Engineer: The target is photosystem reaction center subunit H from Sphingomonas oleivorans: MPTDAPSAPPPSAPSHATKPTSRLVASDRVEGAAVYARDGHKLGTVRSFIIDRISGQIVFVVMSVGGFLGLGQKYHPLPWDMLAYDEFKDGYVINFDLDMLHGSPSYRPDDAPEFDEAYGQRIATYYMPSRKADY

The starting antibody Fv is: VH: EVQLVESGGGLVQPGKSLKLSCEASGFTFSLYQMHWVRQAPGRGLESVAYISSSGNETKYADAVKGRFTVSRDNAKNLLFLQMNILKSEDTAMYYCARFFLLVYYWGQGTMVTVSS VL: DIQMTQSPSSLPASLGDRVTINCQASQDIYGDLNWYQQKPGKAPKLLIYYADSLQDGVPSRFSGSGSGRDSSFTISSLESEDIGSYYCQQDKGFFVTFGPGTKLEIK

Where do they meet?

Analyst: I number each chain sequentially and mark antibody residues VH or VL; the rest belong to the target. The third VH loop covers a hydrophobic patch of Leu43, Val65, Leu98 and Leu101. The other VH loops reach Arg38, Asp39 and Asp99, acidic VL residues pair with Lys74 and Arg108, and both chains meet His102. All structures and outcomes here are computed, not measured.

Engineer: What does VH p.Val103Asp/VL p.Phe94Lys do? The valine has no stable contact, and the phenylalanine rests against His102.

Analyst: This mutant is predicted to bind better and becomes the running best. VH Asp103 hydrogen-bonds to His41, while VL Lys94 stays against His102. The added bond may help, but neither substitution is tested alone.

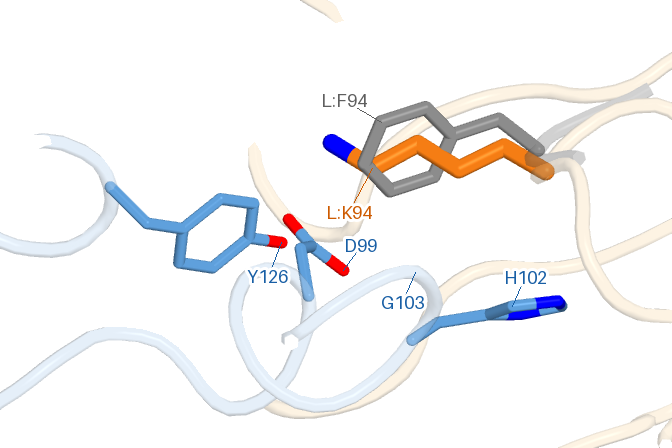
VL p.Phe94Lys, with the old side chain gray, the new one orange, and target Asp99, His102, Gly103 and Tyr126 blue. Each close-up shows one of several predicted models, with close polar atoms joined by dashes; the discussion ignores those that don't recur across predictions.

Engineer: And VL p.Gly31Asp, where the glycine makes no lasting contact?

Analyst: Computed binding is essentially unchanged, so the glycine stays. The aspartate forms a salt bridge with Arg108, perhaps only repaying the cost of shedding water.

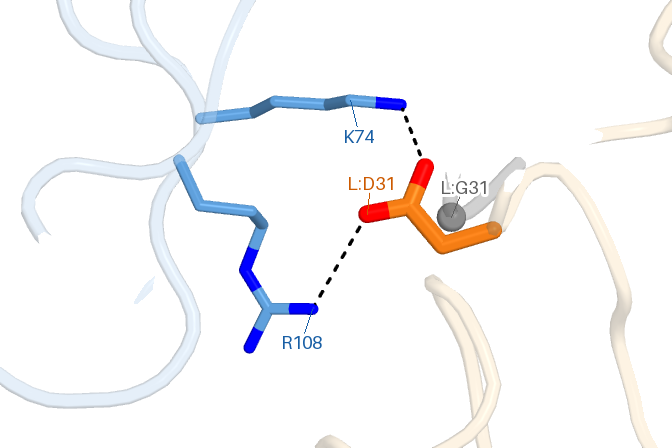
VL p.Gly31Asp with target Lys74 and Arg108.

Engineer: What about VH p.Ser53Arg/VH p.Phe99Ser? The serine hydrogen-bonds to Asp99, and the phenylalanine grazes His102.

Analyst: Predicted affinity is far lower, and no reliable binding arrangement emerges. Arginine may crowd Asp99, or the lost ring may have supported its loop.

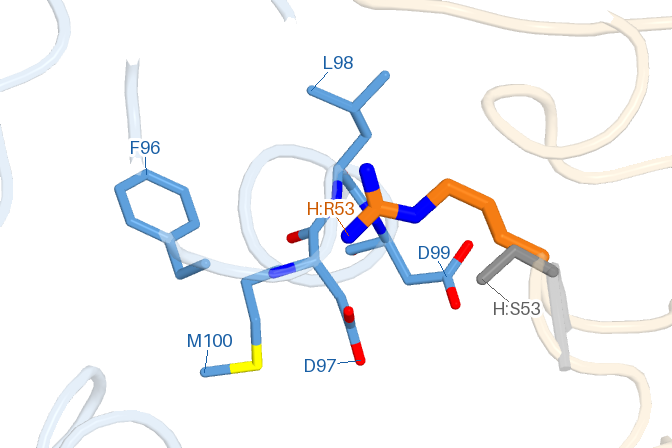
VH p.Ser53Arg, overlaid on the earlier pose, with target Asp97, Leu98 and Asp99.

Engineer: VH Leu101 lies against Val65. What happens with VH p.Leu101Arg?

Analyst: Computed binding goes down sharply, and the antibody cannot be placed with confidence. The hydrophobic patch probably cannot accommodate a buried charge.

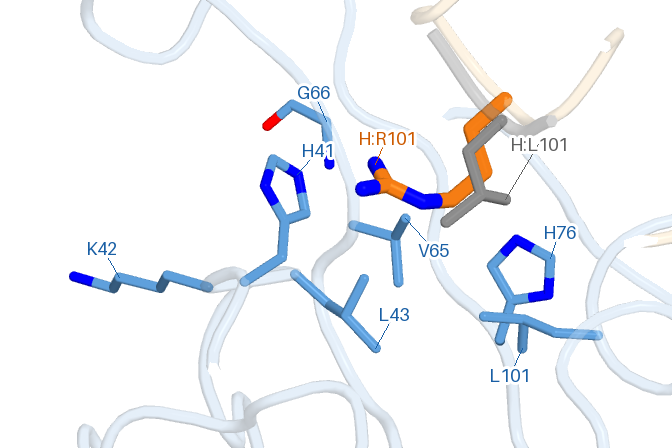
VH p.Leu101Arg with target Leu43, Val65, His76 and Leu101.

Engineer: How does VH p.Asp103Asn fare, given the aspartate's hydrogen bond to His41?

Analyst: It is predicted to bind worse. Asparagine still bonds to His41 and rests against it, but VH Thr28 loses its hydrogen bond to Asp39. The negative charge may suit the histidine's surroundings better than a neutral amide.

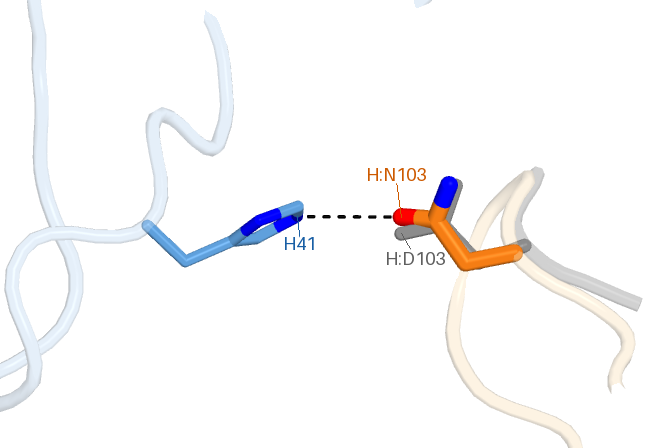
VH p.Asp103Asn with target His41.

Engineer: Consider VH p.Thr28Ser/VH p.Gln33Arg. The threonine touches and hydrogen-bonds to Asp39, and the glutamine does likewise with His102.

Analyst: Predicted affinity is lower. Arginine keeps the His102 contacts and adds a salt bridge and hydrogen bond to Asp99, while serine touches Asp39 without bonding. That loss, or the cost of confining arginine, may outweigh the gains.

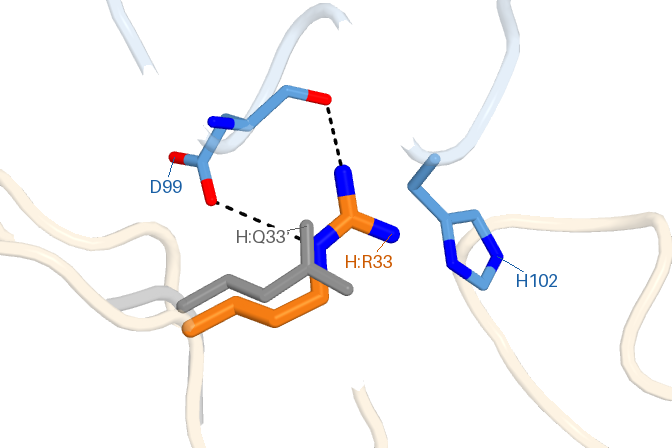
VH p.Gln33Arg with target Asp99 and His102.

Engineer: And VH p.Ser52Asn, at a serine that only brushes Asp99?

Analyst: Computed binding stays about level, and the substitution is not kept. Asparagine is just as peripheral, which may explain this, although the bond from VH Thr28 to Asp39 disappears.

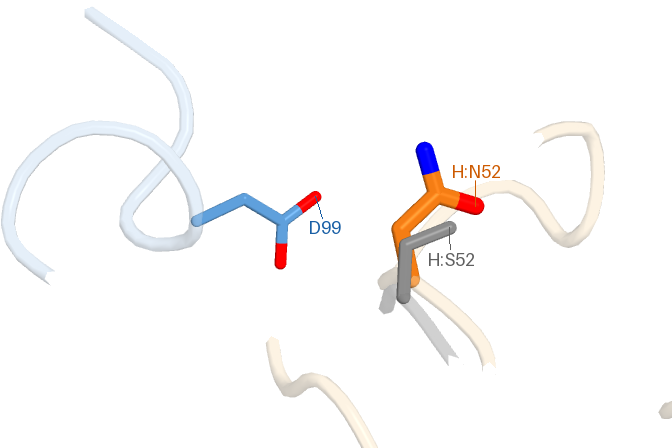
VH p.Ser52Asn with target Asp99.

Engineer: What about VH p.Phe100Leu/VL p.Gly31Asp? The phenylalanine covers target Leu98 and Leu101, and the glycine has no steady partner.

Analyst: Computed binding goes up, and both join the running best. VH Leu100 touches Leu98, and VL Asp31 bridges Lys74 and Arg108. VH Tyr32 settles against Asp39 as VH Thr28 loses its bond there. Since the aspartate alone makes little difference, the smaller leucine or the combination probably improves the fit.

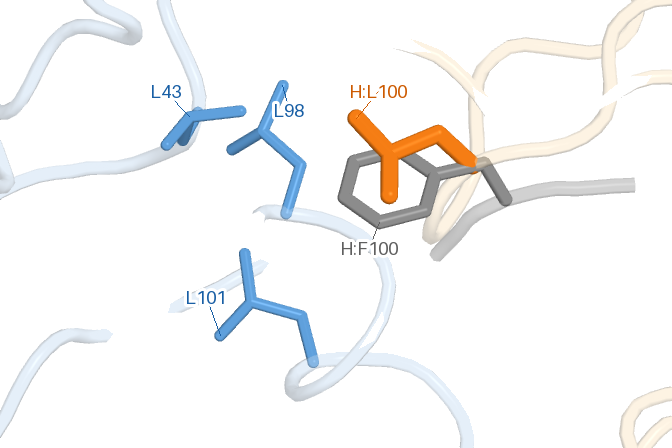
VH p.Phe100Leu with target Leu43, Leu98 and Leu101.

Engineer: How about VH p.Leu101Ser/VL p.Lys92Thr? The leucine sits on target Leu43, Val65 and Leu101, while the lysine skims His102 and Gly103.

Analyst: The mutant is predicted to bind far worse, with no dependable pose. Losing hydrophobic bulk is the likely cause, consistent with the arginine result at this position, though the VL substitution may contribute.

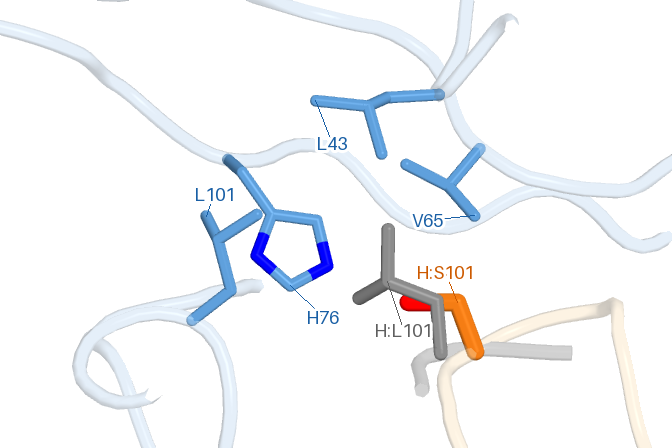
VH p.Leu101Ser, overlaid on the earlier pose, with target Leu43, Val65, His76 and Leu101.

Engineer: VL Gly93 bonds to His102 through its backbone. What does VL p.Gly93Ser do?

Analyst: Predicted affinity is about the same, so glycine remains. The bond survives, presumably because it needs no particular side chain, and VL Asp91 gains contact with His102 to no evident benefit.

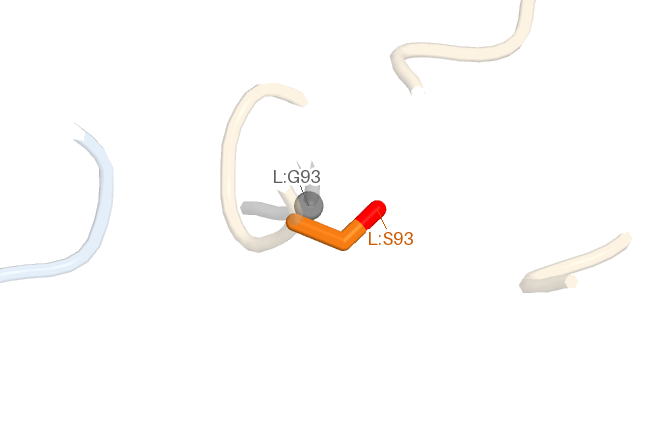
VL p.Gly93Ser, with no target residue near enough to draw.

Engineer: And VH p.Ser52Arg/VL p.Tyr49Trp? The serine brushes Asp99, while the framework tyrosine touches Gly66 and bonds to the Gly67 backbone.

Analyst: Computed binding goes down despite new salt bridges from the arginine to Asp97 and Asp99. Tryptophan keeps the Gly66 contact but loses the hydrogen bond. VL Asp31 also parts from Lys74, VL Ser53 from Gly72, and VL Lys94 from His102, suggesting that VL sits less well.

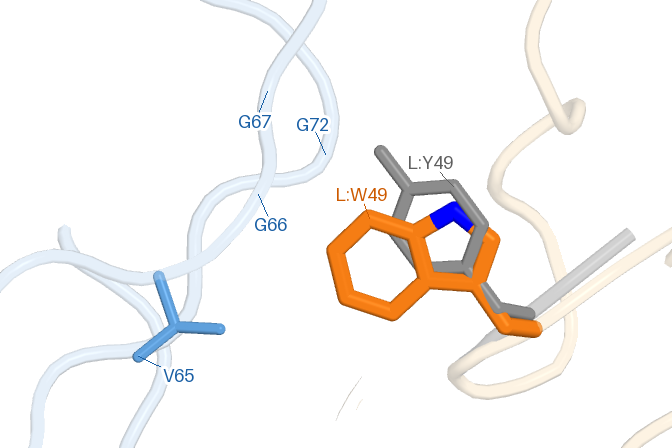
VL p.Tyr49Trp with target Val65, Gly66, Gly67 and Gly72.

Engineer: What of VH p.Leu31Glu/VL p.Asp32Tyr? The leucine lies along Arg38 and Asp39, and the aspartate pairs with Lys74.

Analyst: Predicted affinity is much lower. Glutamate forms a salt bridge with Arg38, while tyrosine touches Gly103 and bonds to Ser106 and the Ser104 backbone. These apparently cannot replace the leucine's packing, the aspartate's salt bridge, or both.

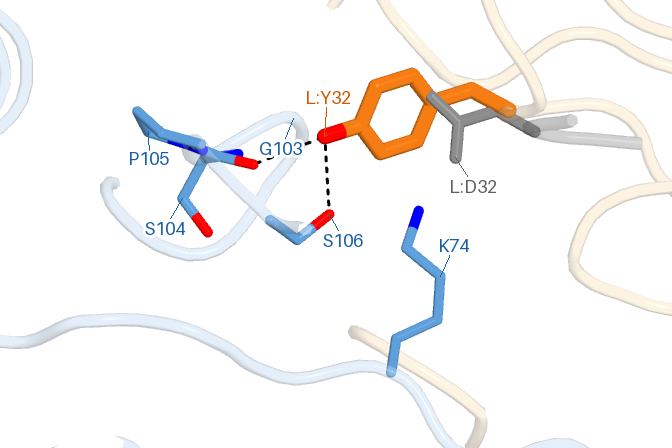
VL p.Asp32Tyr with target Lys74, Gly103, Ser104 and Ser106.

Engineer: VH Gln33 hydrogen-bonds to His102. What happens with VH p.Gln33Leu?

Analyst: It is predicted to bind far better and becomes the running best. Leucine nestles against Asp99 and His102, its backbone bonding to Asp99, and VH Leu100 now reaches target Leu101 and His102. Closer packing seems to outweigh the hydrogen bonds His102 loses, including those from the VL Asp91 and VL Gly93 backbones.

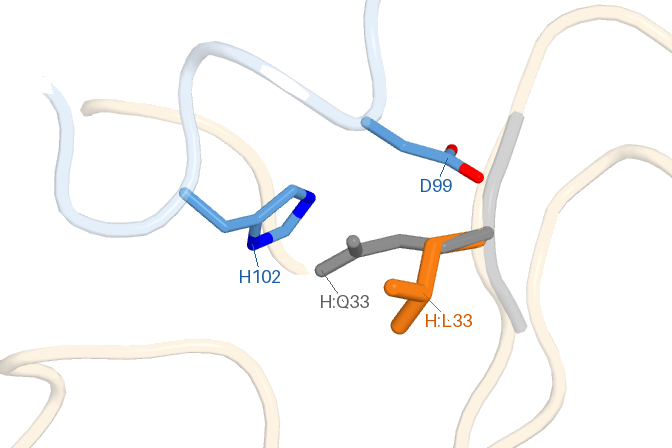
VH p.Gln33Leu with target Asp99 and His102.

Engineer: How does VH p.Phe27Lys/VH p.Leu33Arg fare? It replaces that leucine and a phenylalanine that grazes Asp39 and His41.

Analyst: Computed binding goes down steeply. Lysine scarcely reaches Asp39, while arginine pairs with Asp99 and bonds to His102. VH Tyr50 and VH Leu101 gain contacts, but VH Thr28 and VH Tyr32 lose some with Asp39, and VH Ser53 loses its backbone bond to Asp99. Either substitution could be displacing the first VH loop.

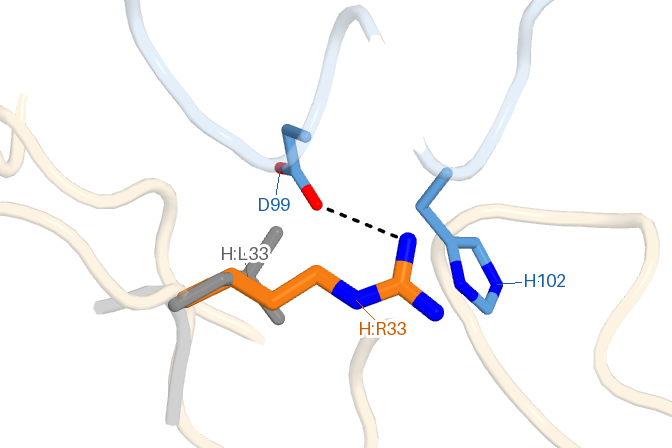
VH p.Leu33Arg with target Asp99 and His102.

Engineer: And VH p.Leu31Lys/VH p.Phe99Asn? The leucine contacts Arg38 and Asp39, and the phenylalanine skims His102.

Analyst: This mutant is predicted to bind much worse. Lysine turns to Asp97 and Leu98, forming a salt bridge and a backbone hydrogen bond respectively, while asparagine still skims His102. Leaving Arg38 and Asp39 may be costly, as may losing the ring's internal support.

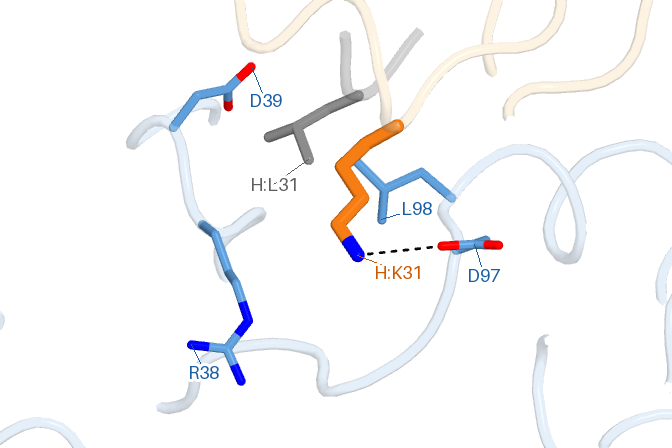
VH p.Leu31Lys with target Arg38, Asp39, Asp97 and Leu98.

Engineer: What about VH p.Phe99Ala/VL p.Lys94Tyr? That phenylalanine skims His102, and the lysine rests on Asp99 and His102.

Analyst: Predicted affinity is far lower. Alanine has no stable contact, tyrosine touches His102 and bonds to the Asp99 backbone, and VH Leu33 comes away from His102. The contacts hardly explain so large a drop. VH Phe99 may brace the site, though it is never changed alone.

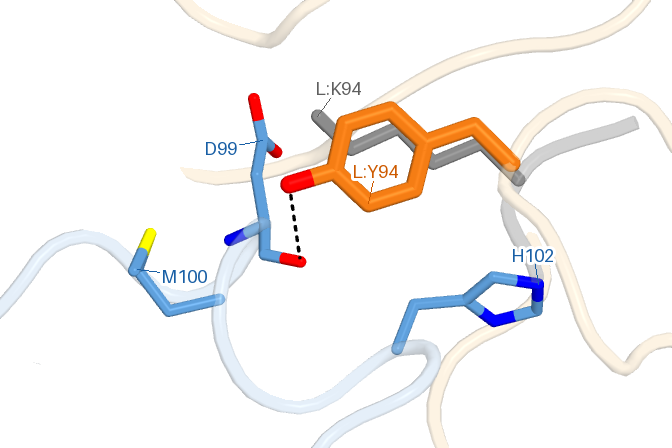
VL p.Lys94Tyr with target Asp99, Met100 and His102.

Engineer: Which design is best overall?

Analyst: The one carrying VH p.Gln33Leu/VH p.Phe100Leu/VH p.Val103Asp/VL p.Gly31Asp/VL p.Phe94Lys. It is predicted to bind far better than the start, with a confidently modelled interface: VH: EVQLVESGGGLVQPGKSLKLSCEASGFTFSLYLMHWVRQAPGRGLESVAYISSSGNETKYADAVKGRFTVSRDNAKNLLFLQMNILKSEDTAMYYCARFLLLDYYWGQGTMVTVSS VL: DIQMTQSPSSLPASLGDRVTINCQASQDIYDDLNWYQQKPGKAPKLLIYYADSLQDGVPSRFSGSGSGRDSSFTISSLESEDIGSYYCQQDKGKFVTFGPGTKLEIK

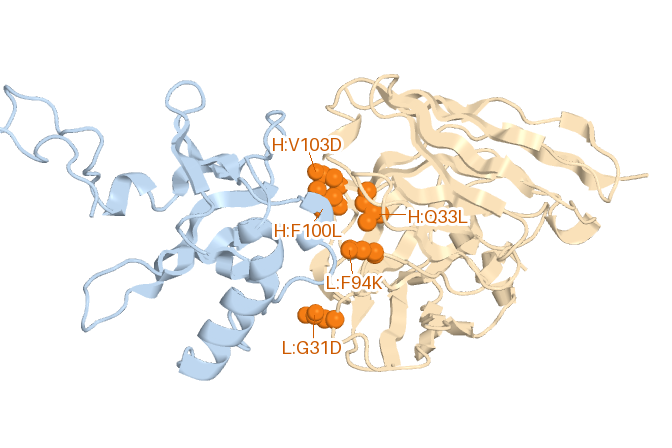
The final complex, with the target pale blue, the binder pale orange, and side chains that differ from the start as orange spheres.

Engineer: So what does this target want from a binder?

Analyst: The predictions favor a hydrophobic center, with leucines at VH 100 to 102 covering target Leu43, Val65, Leu98 and Leu101. Leucine at VH 33, against Asp99 and His102, gives the clearest single gain.

Around that center, they favor VH Leu31 and VH Tyr32 beside Asp39, a small hydrogen-bonding serine at VH 53, and VL Tyr49 bonding to Gly67. Aspartates at VL 31, 32 and 52 complement Lys74 and Arg108. Aspartate is also preferred to asparagine at VH 103, although its His41 bond is not evident in the final model.

They disfavor arginine at VH 101 and, judging only from paired substitutions, serine there, arginine at VH 33, a charge at VH 31, and replacing VH Phe99. An added salt bridge does not reliably raise predicted affinity, especially when existing packing or hydrogen bonds are lost.